Substitutions in an antibody against peptide methionine sulfoxide reductase

The target is peptide methionine sulfoxide reductase from Actinomycetes: MPDEVDSAELAELLARVPDGWSRQSIDGSPWGVSRVEHVGGRSTTVTADELGGPGYLSANVWHTNEGLLLRPCEVPAEEVLRVLRALPPAGLTAADVRPE

The starting antibody Fv, numbered sequentially along each chain: VH: QVQLVQSGAEVKKPGASVKVSCKAFGYTFTDSEIHWVRQAPGQGLEWVGWIEPYLDITNYAQKFQGRVTMTRDTSISTAYMELSRLRSDDTAVYYCARFSAAYYGLGIWGQGTMVTVSS VL: DIQMTQSPSSVSASVGDRVTIACRASESVLIFLNWYQQRPGKAPQLLIYAARRLHSGVPSRFSGSGSGTDFTLTINSLQPEDFATYYCQQLYSDPSTFGGGTKLEIK

Predicted complex (target, then binder):
């Protein structure tokens, strides 16, 4: 099935991923999360690699005239989105979003 | 069964062109990039480029820019690589391979197509 | 372009031996480093992706390690079917590039 993800939501989620490699906490576990731009910015690759665990996923986001297209055909889009939604919003750190 | 089946061996003279086909089976052809990799006799692997068949986007190694064209026909799940102005150092086995975004690698390879360029 | 340097270019070993193959990138490729095995007359086959993760069906005697610029493939307790040529490949930046290969021969 073609994309079921709102392009505006996907753009916001993608913005949560810092360029290059960074250490992130996802569901209480440490992960290496990467963002790499390809083809002059027409494609953005995101990877999440669980440090010390079995988790791994990778997905491409294509920048098309009609919006962003998430291409995780072997990985459910829901899993990619779950990981992205677990990251702090762009410009914030986990310390900035402290629960009461 | 997921597989890539390539066209047969070709013998060409210098200056000619060759077009190699790569037909996909067992998966949705437009879901994955097809990469092309060549190997001269007794030598290592050399990346030629890729095509993204859904968007019809290509990217080629600089060495081949201007001589290679990658296309596809989605109605028959087939990718093509055409190399023009052939010279003897283009003699190689040309492989197509399926890129998997899930593990970010070339997991399925065609059997290879030998292209021999000789005068 | 990112150059991949593989060493050694060949190694002679016996069944049961441990072999280590190195791959060095001219600049960081993060974890986007794959290893392939190629038997004579056959297409390459993916062994390891993301520097350290085994592809489906690959025996556990194979392992990969490293990140950034320095990577290692280790084969423990060599079996007869392991005598082949091994290539590393970076998929971090286009053009993708392969190492020069390491031919593993029976002693």
């Amino acid at each position: 099935m073609p994309d079921e993800v709102d392009s505006a939501e996907l753009a916001e989620l993608l913005a949560r991923v810092p360029d290059g490699w960074s250490r992130q906490s996802i569901d209480g576990s440490p992960w290496g999360v990467s963002r790499v731009e390809h083809v002059g910015g027409r494609s953005t690759t995101v990877t999440a690699d669980e440090l010390g665990g079995p988790g791994y996923l990778s997905a491409n986001v294509w920048h098309t005239n009609e919006g962003l297209l998430l291409r995780p055909c072997e990985v459910p889009a829901e899993e990619v989105l779950r990981v992205l939604r677990a990251l702090p919003p762009a410009g914030l750190t986990a310390a900035d979003v402290r629960p009461e | 069964q997921v597989q890539l089946v390539q066209s047969g061996a070709e013998v060409k003279k210098p200056g000619a062109s060759v077009k190699v086909s790569c037909k996909a089976f067992g998966y949705t052809f437009t879901d994955s990039e097809i990469h092309w990799v060549r190997q001269a006799p007794g030598q290592g692997l050399e990346w030629v480029g890729w095509i993204e068949p859904y968007l019809d986007i290509t990217n080629y190694a600089q060495k081949f820019q201007g001589r290679v064209t990658m296309t596809r026909d989605t109605s028959i799940s087939t990718a093509y690589m055409e190399l023009s102005r052939l010279r003897s150092d283009d003699t190689a086995v040309y492989y197509c391979a399926r890129f998997s975004a899930a593990y970010y690698g070339l997991g399925i390879w065609g059997q290879g197509t030998m292209v021999t360029v000789s005068s | 372009d990112i150059q991949m340097t593989q060493s050694p270019s060949s190694v002679s070993a016996s069944v049961g031996d441990r072999v280590t193959i190195a791959c060095r990138a001219s600049e960081s490729v993060l974890i986007f480093l794959n290893w392939y095995q190629q038997r004579p007359g056959k297409a390459p086959q993916l062994l390891i992706y993301a520097a350290r993760r085994l592809h489906s069906g690959v025996p556990s005697r194979f392992s990969g390690s490293g990140s950034g610029t320095d990577f290692t493939l280790t084969i423990n307790s060599l079996q007869p079917e392991d005598f082949a040529t091994y290539y590393c490949q970076q998929l971090y930046s286009d053009p993708s590039t392969f190492g020069g290969g390491t031919k593993l021969e029976i002693k």

Every structure and binding outcome here comes from computation rather than experiment.

Problem: Should we expect heavy-chain L55->R and A101->L, with light-chain R53->I, to leave binding intact or change it?

Solution: Predicted binding changes, much for the worse, and no reliable pose emerges. Originally, heavy-chain L55 rests against target W62 and T64, and the backbone of heavy-chain A101 hydrogen-bonds to target S58. Light-chain R53, in CDR-L2, forms a salt bridge with target D49 and hydrogen-bonds to the backbone of target G53, P54 and G55. An isoleucine side chain can do neither, though any of these substitutions may contribute. The starting design remains the current lead.

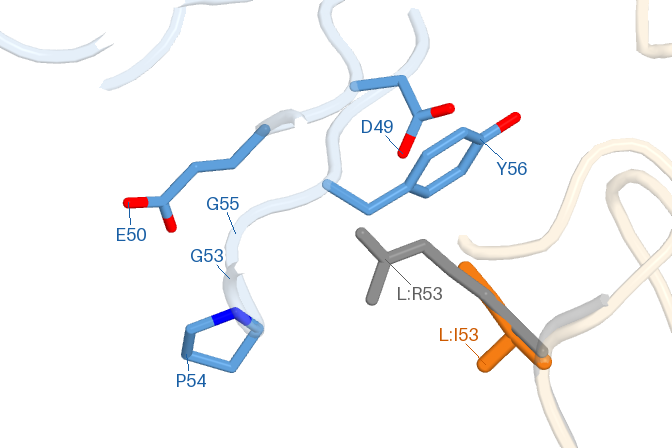
Light-chain R53->I is overlaid on the earlier pose near target D49 and G53 to Y56, with the old side chain gray, the new orange and target residues blue. Dashes in these pictures mark polar contacts in a single prediction; the text follows the consensus of the predictions, so the two can differ.

Problem: How does binding shift, if at all, with heavy-chain D31->W and E52->D?

Solution: It shifts downward in the prediction. In the current lead, the backbone of heavy-chain D31 hydrogen-bonds to target R71, which also pairs with the charge of heavy-chain E52. A shorter acid or bulky tryptophan might disturb this arrangement, but the variant's pose is too uncertain to tell.

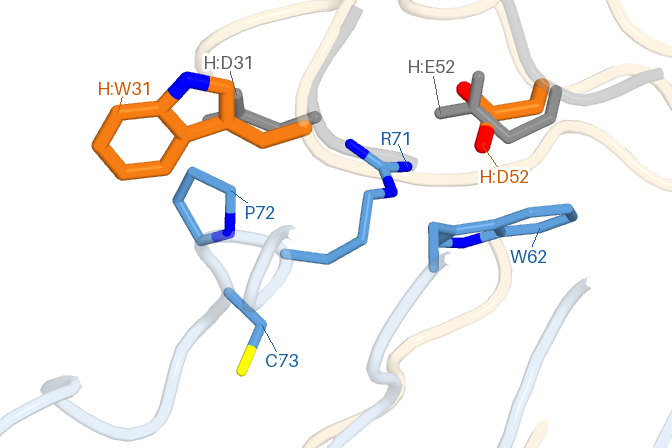
Heavy-chain D31->W and E52->D appear with target W62, R71 and C73.

Problem: Does the variant with heavy-chain E33->D and Y54->G and light-chain I31->G retain less affinity than the current lead?

Solution: No, predicted affinity is about the same, and the variant is not adopted. Heavy-chain position 33 only grazes the target either way. The glycines give up packing, by heavy-chain Y54 against target L69 and R71 and by light-chain I31 against target D49. Those contacts may be dispensable, or gains and losses may cancel.

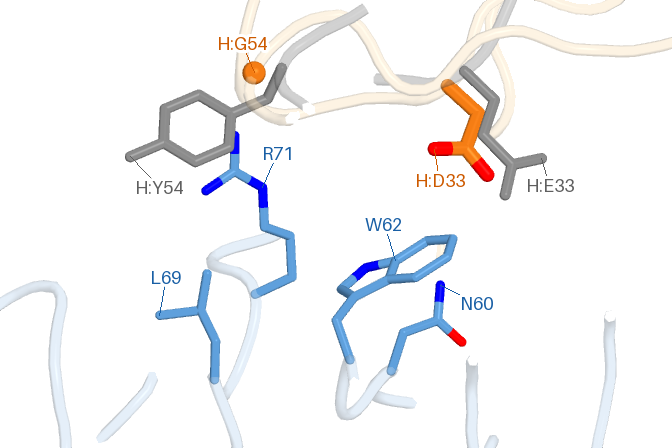
Heavy-chain Y54->G and E33->D appear with target N60, W62, L69 and R71.

Problem: What happens to affinity when heavy-chain Y54->F is introduced?

Solution: Computed affinity holds roughly steady, and tyrosine stays. Either ring at this CDR-H2 position lies against target L69 and R71, suggesting that the hydroxyl adds little.

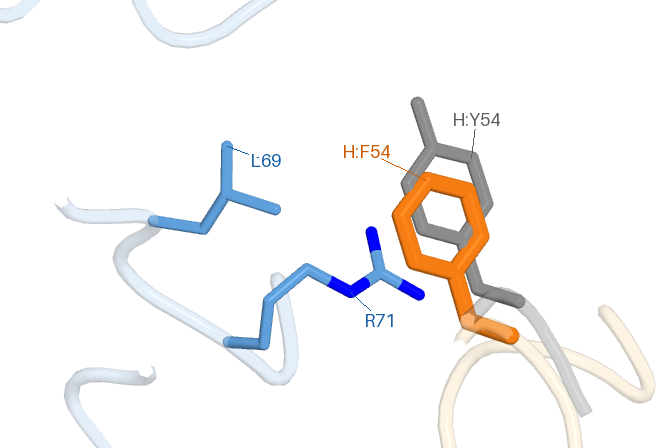
Heavy-chain Y54->F is shown beside target L69 and R71.

Problem: How does the variant with heavy-chain A101->S and light-chain L30->I bind compared with the current lead?

Solution: It is predicted to bind more tightly and becomes the current lead. Heavy-chain S101, in CDR-H3, preserves the backbone hydrogen bond to target S58. Light-chain I30, in CDR-L1, settles against target G20 and W21, which leucine only brushes. Isoleucine's branching may fit there better, but neither substitution is tested alone.

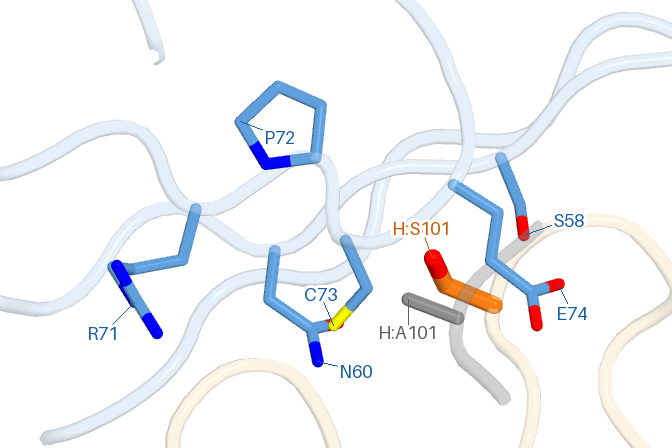
Heavy-chain A101->S is shown among target S58, N60 and R71 to E74.

Problem: Is the interaction likely to be reinforced by heavy-chain E52->A and light-chain R53->M?

Solution: No, it is predicted to be severely undermined, with no dependable pose. Alanine has less surface than heavy-chain E52 to offer target W62. Methionine is long, like light-chain R53, but lacks the charge for target D49 and the hydrogen-bond donors for the neighboring loop. Either loss could matter.

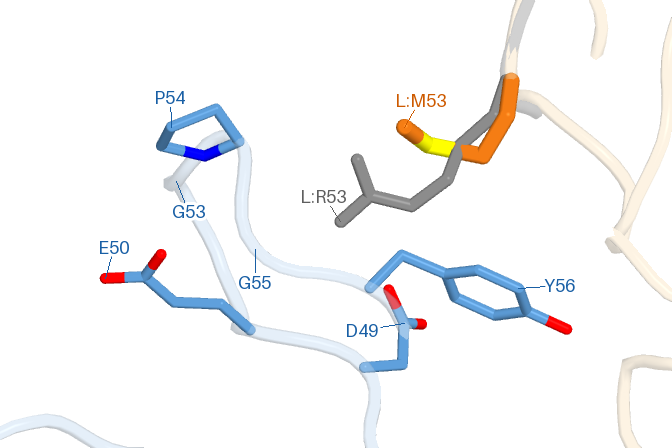
Light-chain R53->M is overlaid on the earlier pose near target D49, E50 and G53 to Y56.

Problem: Should we expect heavy-chain D31->W and light-chain Y92->H to preserve binding or change it?

Solution: Modelled binding changes for the worse. Heavy-chain D31, in CDR-H1, now forms a salt bridge with target R71. Tryptophan forfeits it while touching target M1 and C73. Light-chain position 92 contacts target V36 either way. Both variants carrying this tryptophan fall behind, which hints that aspartate suits the site without proving it.

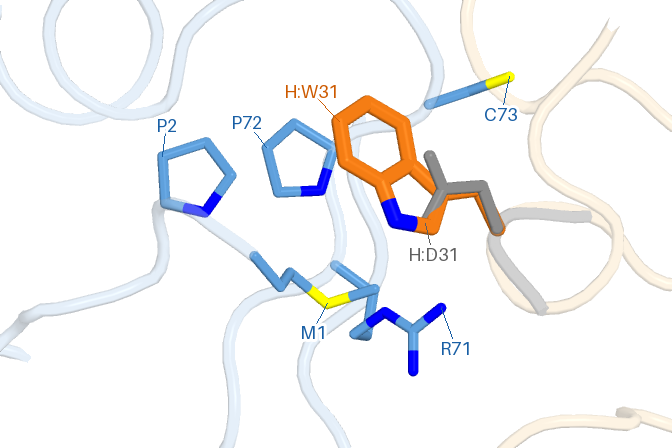
Heavy-chain D31->W appears with target M1, R71 and C73.

Problem: How does binding shift, if at all, with heavy-chain L55->V and light-chain Y49->E?

Solution: Predicted binding shifts sharply downward, and the pose is unresolved. Valine has less reach toward target W62 and T64. Glutamate replaces a framework ring lying against target Y56 with a charge. Poorer packing at either site is plausible.

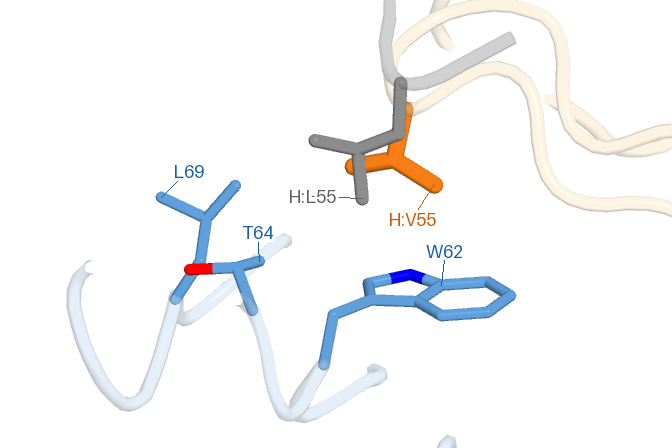
Heavy-chain L55->V is shown beside target W62, T64 and L69.

Problem: Does the variant with heavy-chain L55->K and light-chain I30->L retain less affinity than the current lead?

Solution: Yes, far less by prediction, and it cannot be placed reliably. Lysine brings a charge to the CDR-H2 position facing target W62, while light-chain I30, against target G20 and W21, reverts to its starting residue. A need for leucine at heavy-chain position 55 would fit the arginine, valine and lysine results, although each comes with other substitutions.

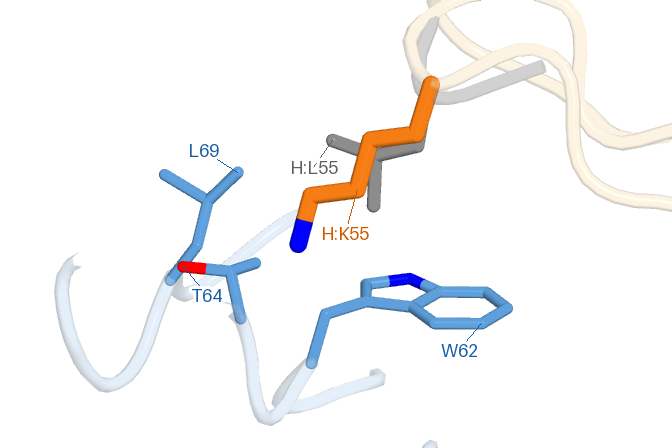
Heavy-chain L55->K is overlaid on the earlier pose near target W62, T64 and L69.

Problem: What happens to affinity with heavy-chain S32->G and light-chain H55->Q and P95->A?

Solution: Predicted affinity rises, and all three substitutions enter the current lead. Heavy-chain position 32 still only skims target C73, and neither light-chain position makes lasting contact before or after. Elsewhere, heavy-chain S101 gains hydrogen bonds to the backbone of target S58, and target H38 trades its hydrogen bond with heavy-chain Y104 for one with the backbone of light-chain Y92. The effect may be indirect, through loop shape.

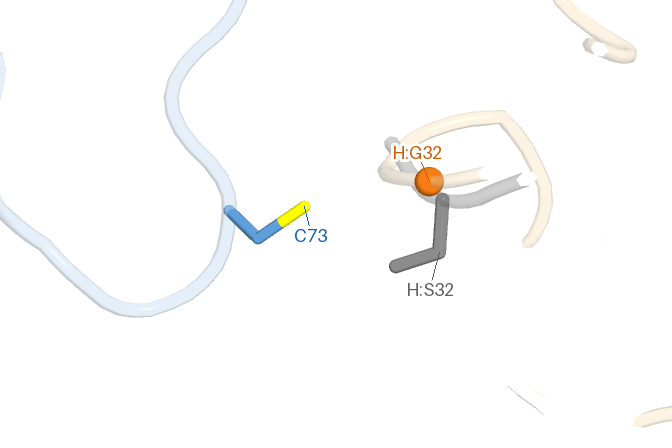
Heavy-chain S32->G is shown beside target C73.

Problem: How does the variant with heavy-chain T30->I and W50->Y bind compared with the current lead?

Solution: It is predicted to bind far more weakly. Heavy-chain position 30 keeps its backbone hydrogen bond to target R71. Heavy-chain W50 presses against target V39 and W62, whereas tyrosine scarcely reaches V39, and heavy-chain S101 loses its bonds to the backbone of target S58. Losing the broad indole ring is a plausible cause, though not an isolated one.

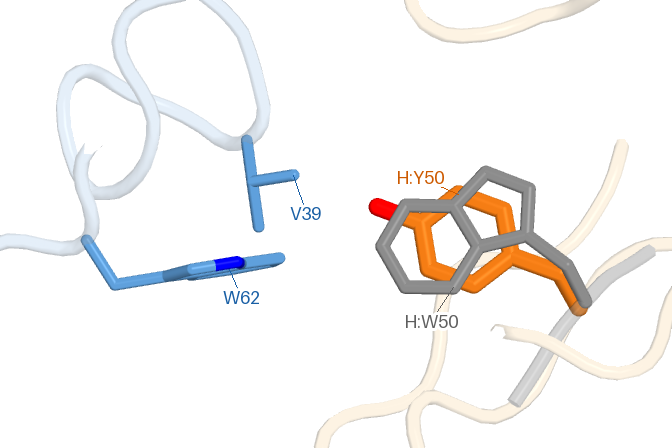
Heavy-chain W50->Y appears with target V39 and W62.

Problem: Is the interaction likely to be reinforced by light-chain I31->G alone?

Solution: Yes, it is predicted to be reinforced, and this variant becomes the current lead. Packing against target D49 disappears, but heavy-chain E33 gains a hydrogen bond to target N60. Heavy-chain S101 exchanges its side-chain bond to the backbone of target S58 for packing against target P72 and backbone pairing with target C73. Removing a hydrophobic group beside an acid may let the antibody seat better. In the earlier variant with this glycine, the accompanying substitutions or different background may mask the benefit.

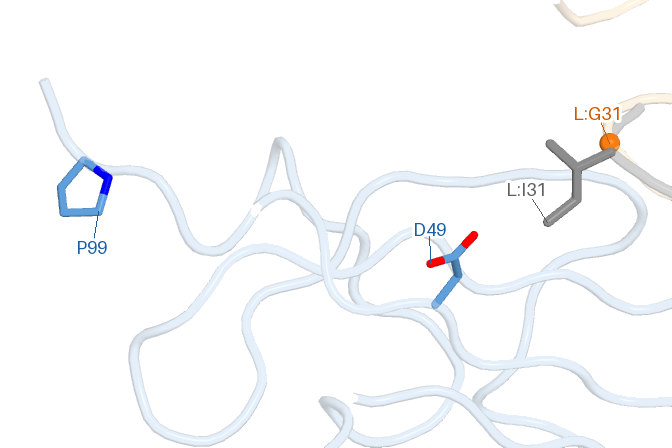
Light-chain I31->G appears with target D49 and P99.

Problem: Should we expect heavy-chain R98->V and light-chain D94->S to leave binding intact or change it?

Solution: Computed binding becomes much worse, with no trustworthy pose. Heavy-chain R98, in CDR-H3, forms a salt bridge with target E74 that valine cannot make. Light-chain D94, in CDR-L3, touches target H38 and hydrogen-bonds to the backbone of target V39, which serine may not reach. Their effects cannot be separated.

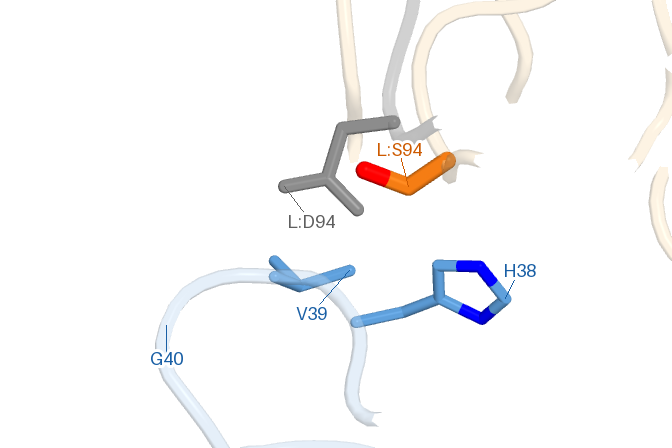
Light-chain D94->S is overlaid on the earlier pose near target H38, V39 and G40.

Problem: How does binding shift, if at all, with heavy-chain S100->T and light-chain R53->N?

Solution: It shifts steeply downward in the model. Heavy-chain S100 hydrogen-bonds to target E74, whereas threonine merely leans against target C73 and E74. Light-chain N53, short and neutral, loses the salt bridge to target D49 and the bonds to the loop backbone, and hardly meets target Y56. Light-chain R52 picks up a bond to the backbone of target G53, but heavy-chain bonds to target N60 and the S58 backbone vanish, suggesting a wider disturbance.

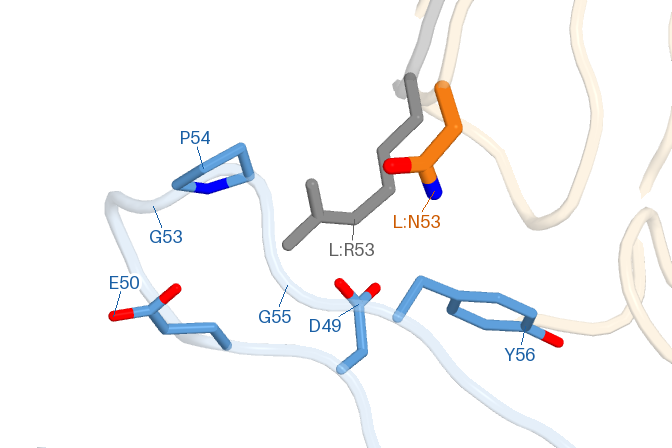
Light-chain R53->N appears with target D49, E50 and G53 to Y56.

Problem: Does the variant with heavy-chain D31->E and F99->Y and light-chain R53->F retain less affinity than the current lead?

Solution: Yes, predicted affinity is far lower, and the pose is uncertain. Glutamate keeps the charge facing target R71 but lengthens the side chain, and tyrosine adds a hydroxyl where heavy-chain F99 only brushes target S58, N60 and C73. Light-chain F53 might lie against target Y56, but cannot supply arginine's polar bonds. That shortfall is shared by every replacement tried there, though none is tested alone.

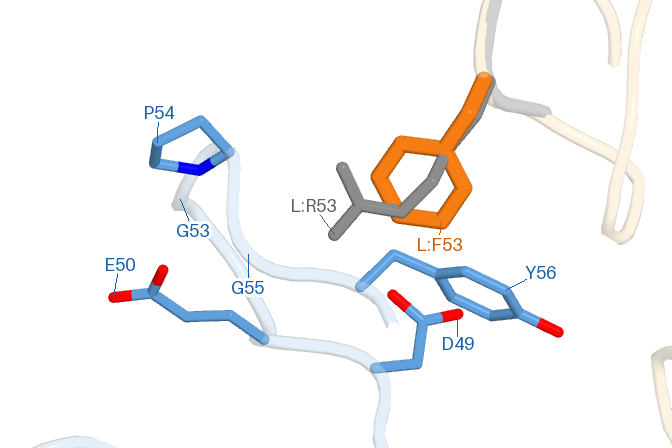
Light-chain R53->F is overlaid on the earlier pose near target D49, E50 and G53 to Y56.

The best design carries heavy-chain S32->G and A101->S and light-chain L30->I, I31->G, H55->Q and P95->A. Its interface is confidently modelled, and it is predicted to bind far better than the starting antibody.

Its sequence: VH: QVQLVQSGAEVKKPGASVKVSCKAFGYTFTDGEIHWVRQAPGQGLEWVGWIEPYLDITNYAQKFQGRVTMTRDTSISTAYMELSRLRSDDTAVYYCARFSSAYYGLGIWGQGTMVTVSS VL: DIQMTQSPSSVSASVGDRVTIACRASESVIGFLNWYQQRPGKAPQLLIYAARRLQSGVPSRFSGSGSGTDFTLTINSLQPEDFATYYCQQLYSDASTFGGGTKLEIK

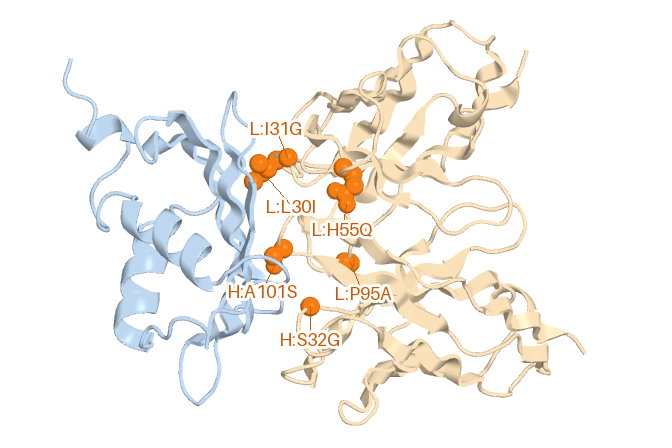
The final complex shows the target in pale blue and the antibody in pale orange, with side chains that differ from the start as orange spheres.

The predictions favor complementary charges: light-chain R52 and R53 at target D49 and its neighboring loop, heavy-chain R98 at target E74, and heavy-chain D31 at target R71. They also favor large hydrophobic or aromatic side chains, with heavy-chain W50 and L55 at target W62, light-chain Y49 at target Y56, and light-chain I30 at target W21. Heavy-chain position 54 accepts tyrosine or phenylalanine.

Small residues are favored at light-chain position 31, where glycine gives the only isolated gain, and at heavy-chain positions 100 and 101, where serines hydrogen-bond to target E74, S58 and C73. Although the evidence comes mostly from combined substitutions, the predictions argue against replacing light-chain R53 or heavy-chain R98, putting tryptophan at heavy-chain position 31, and shrinking or charging the hydrophobic residues over target W62.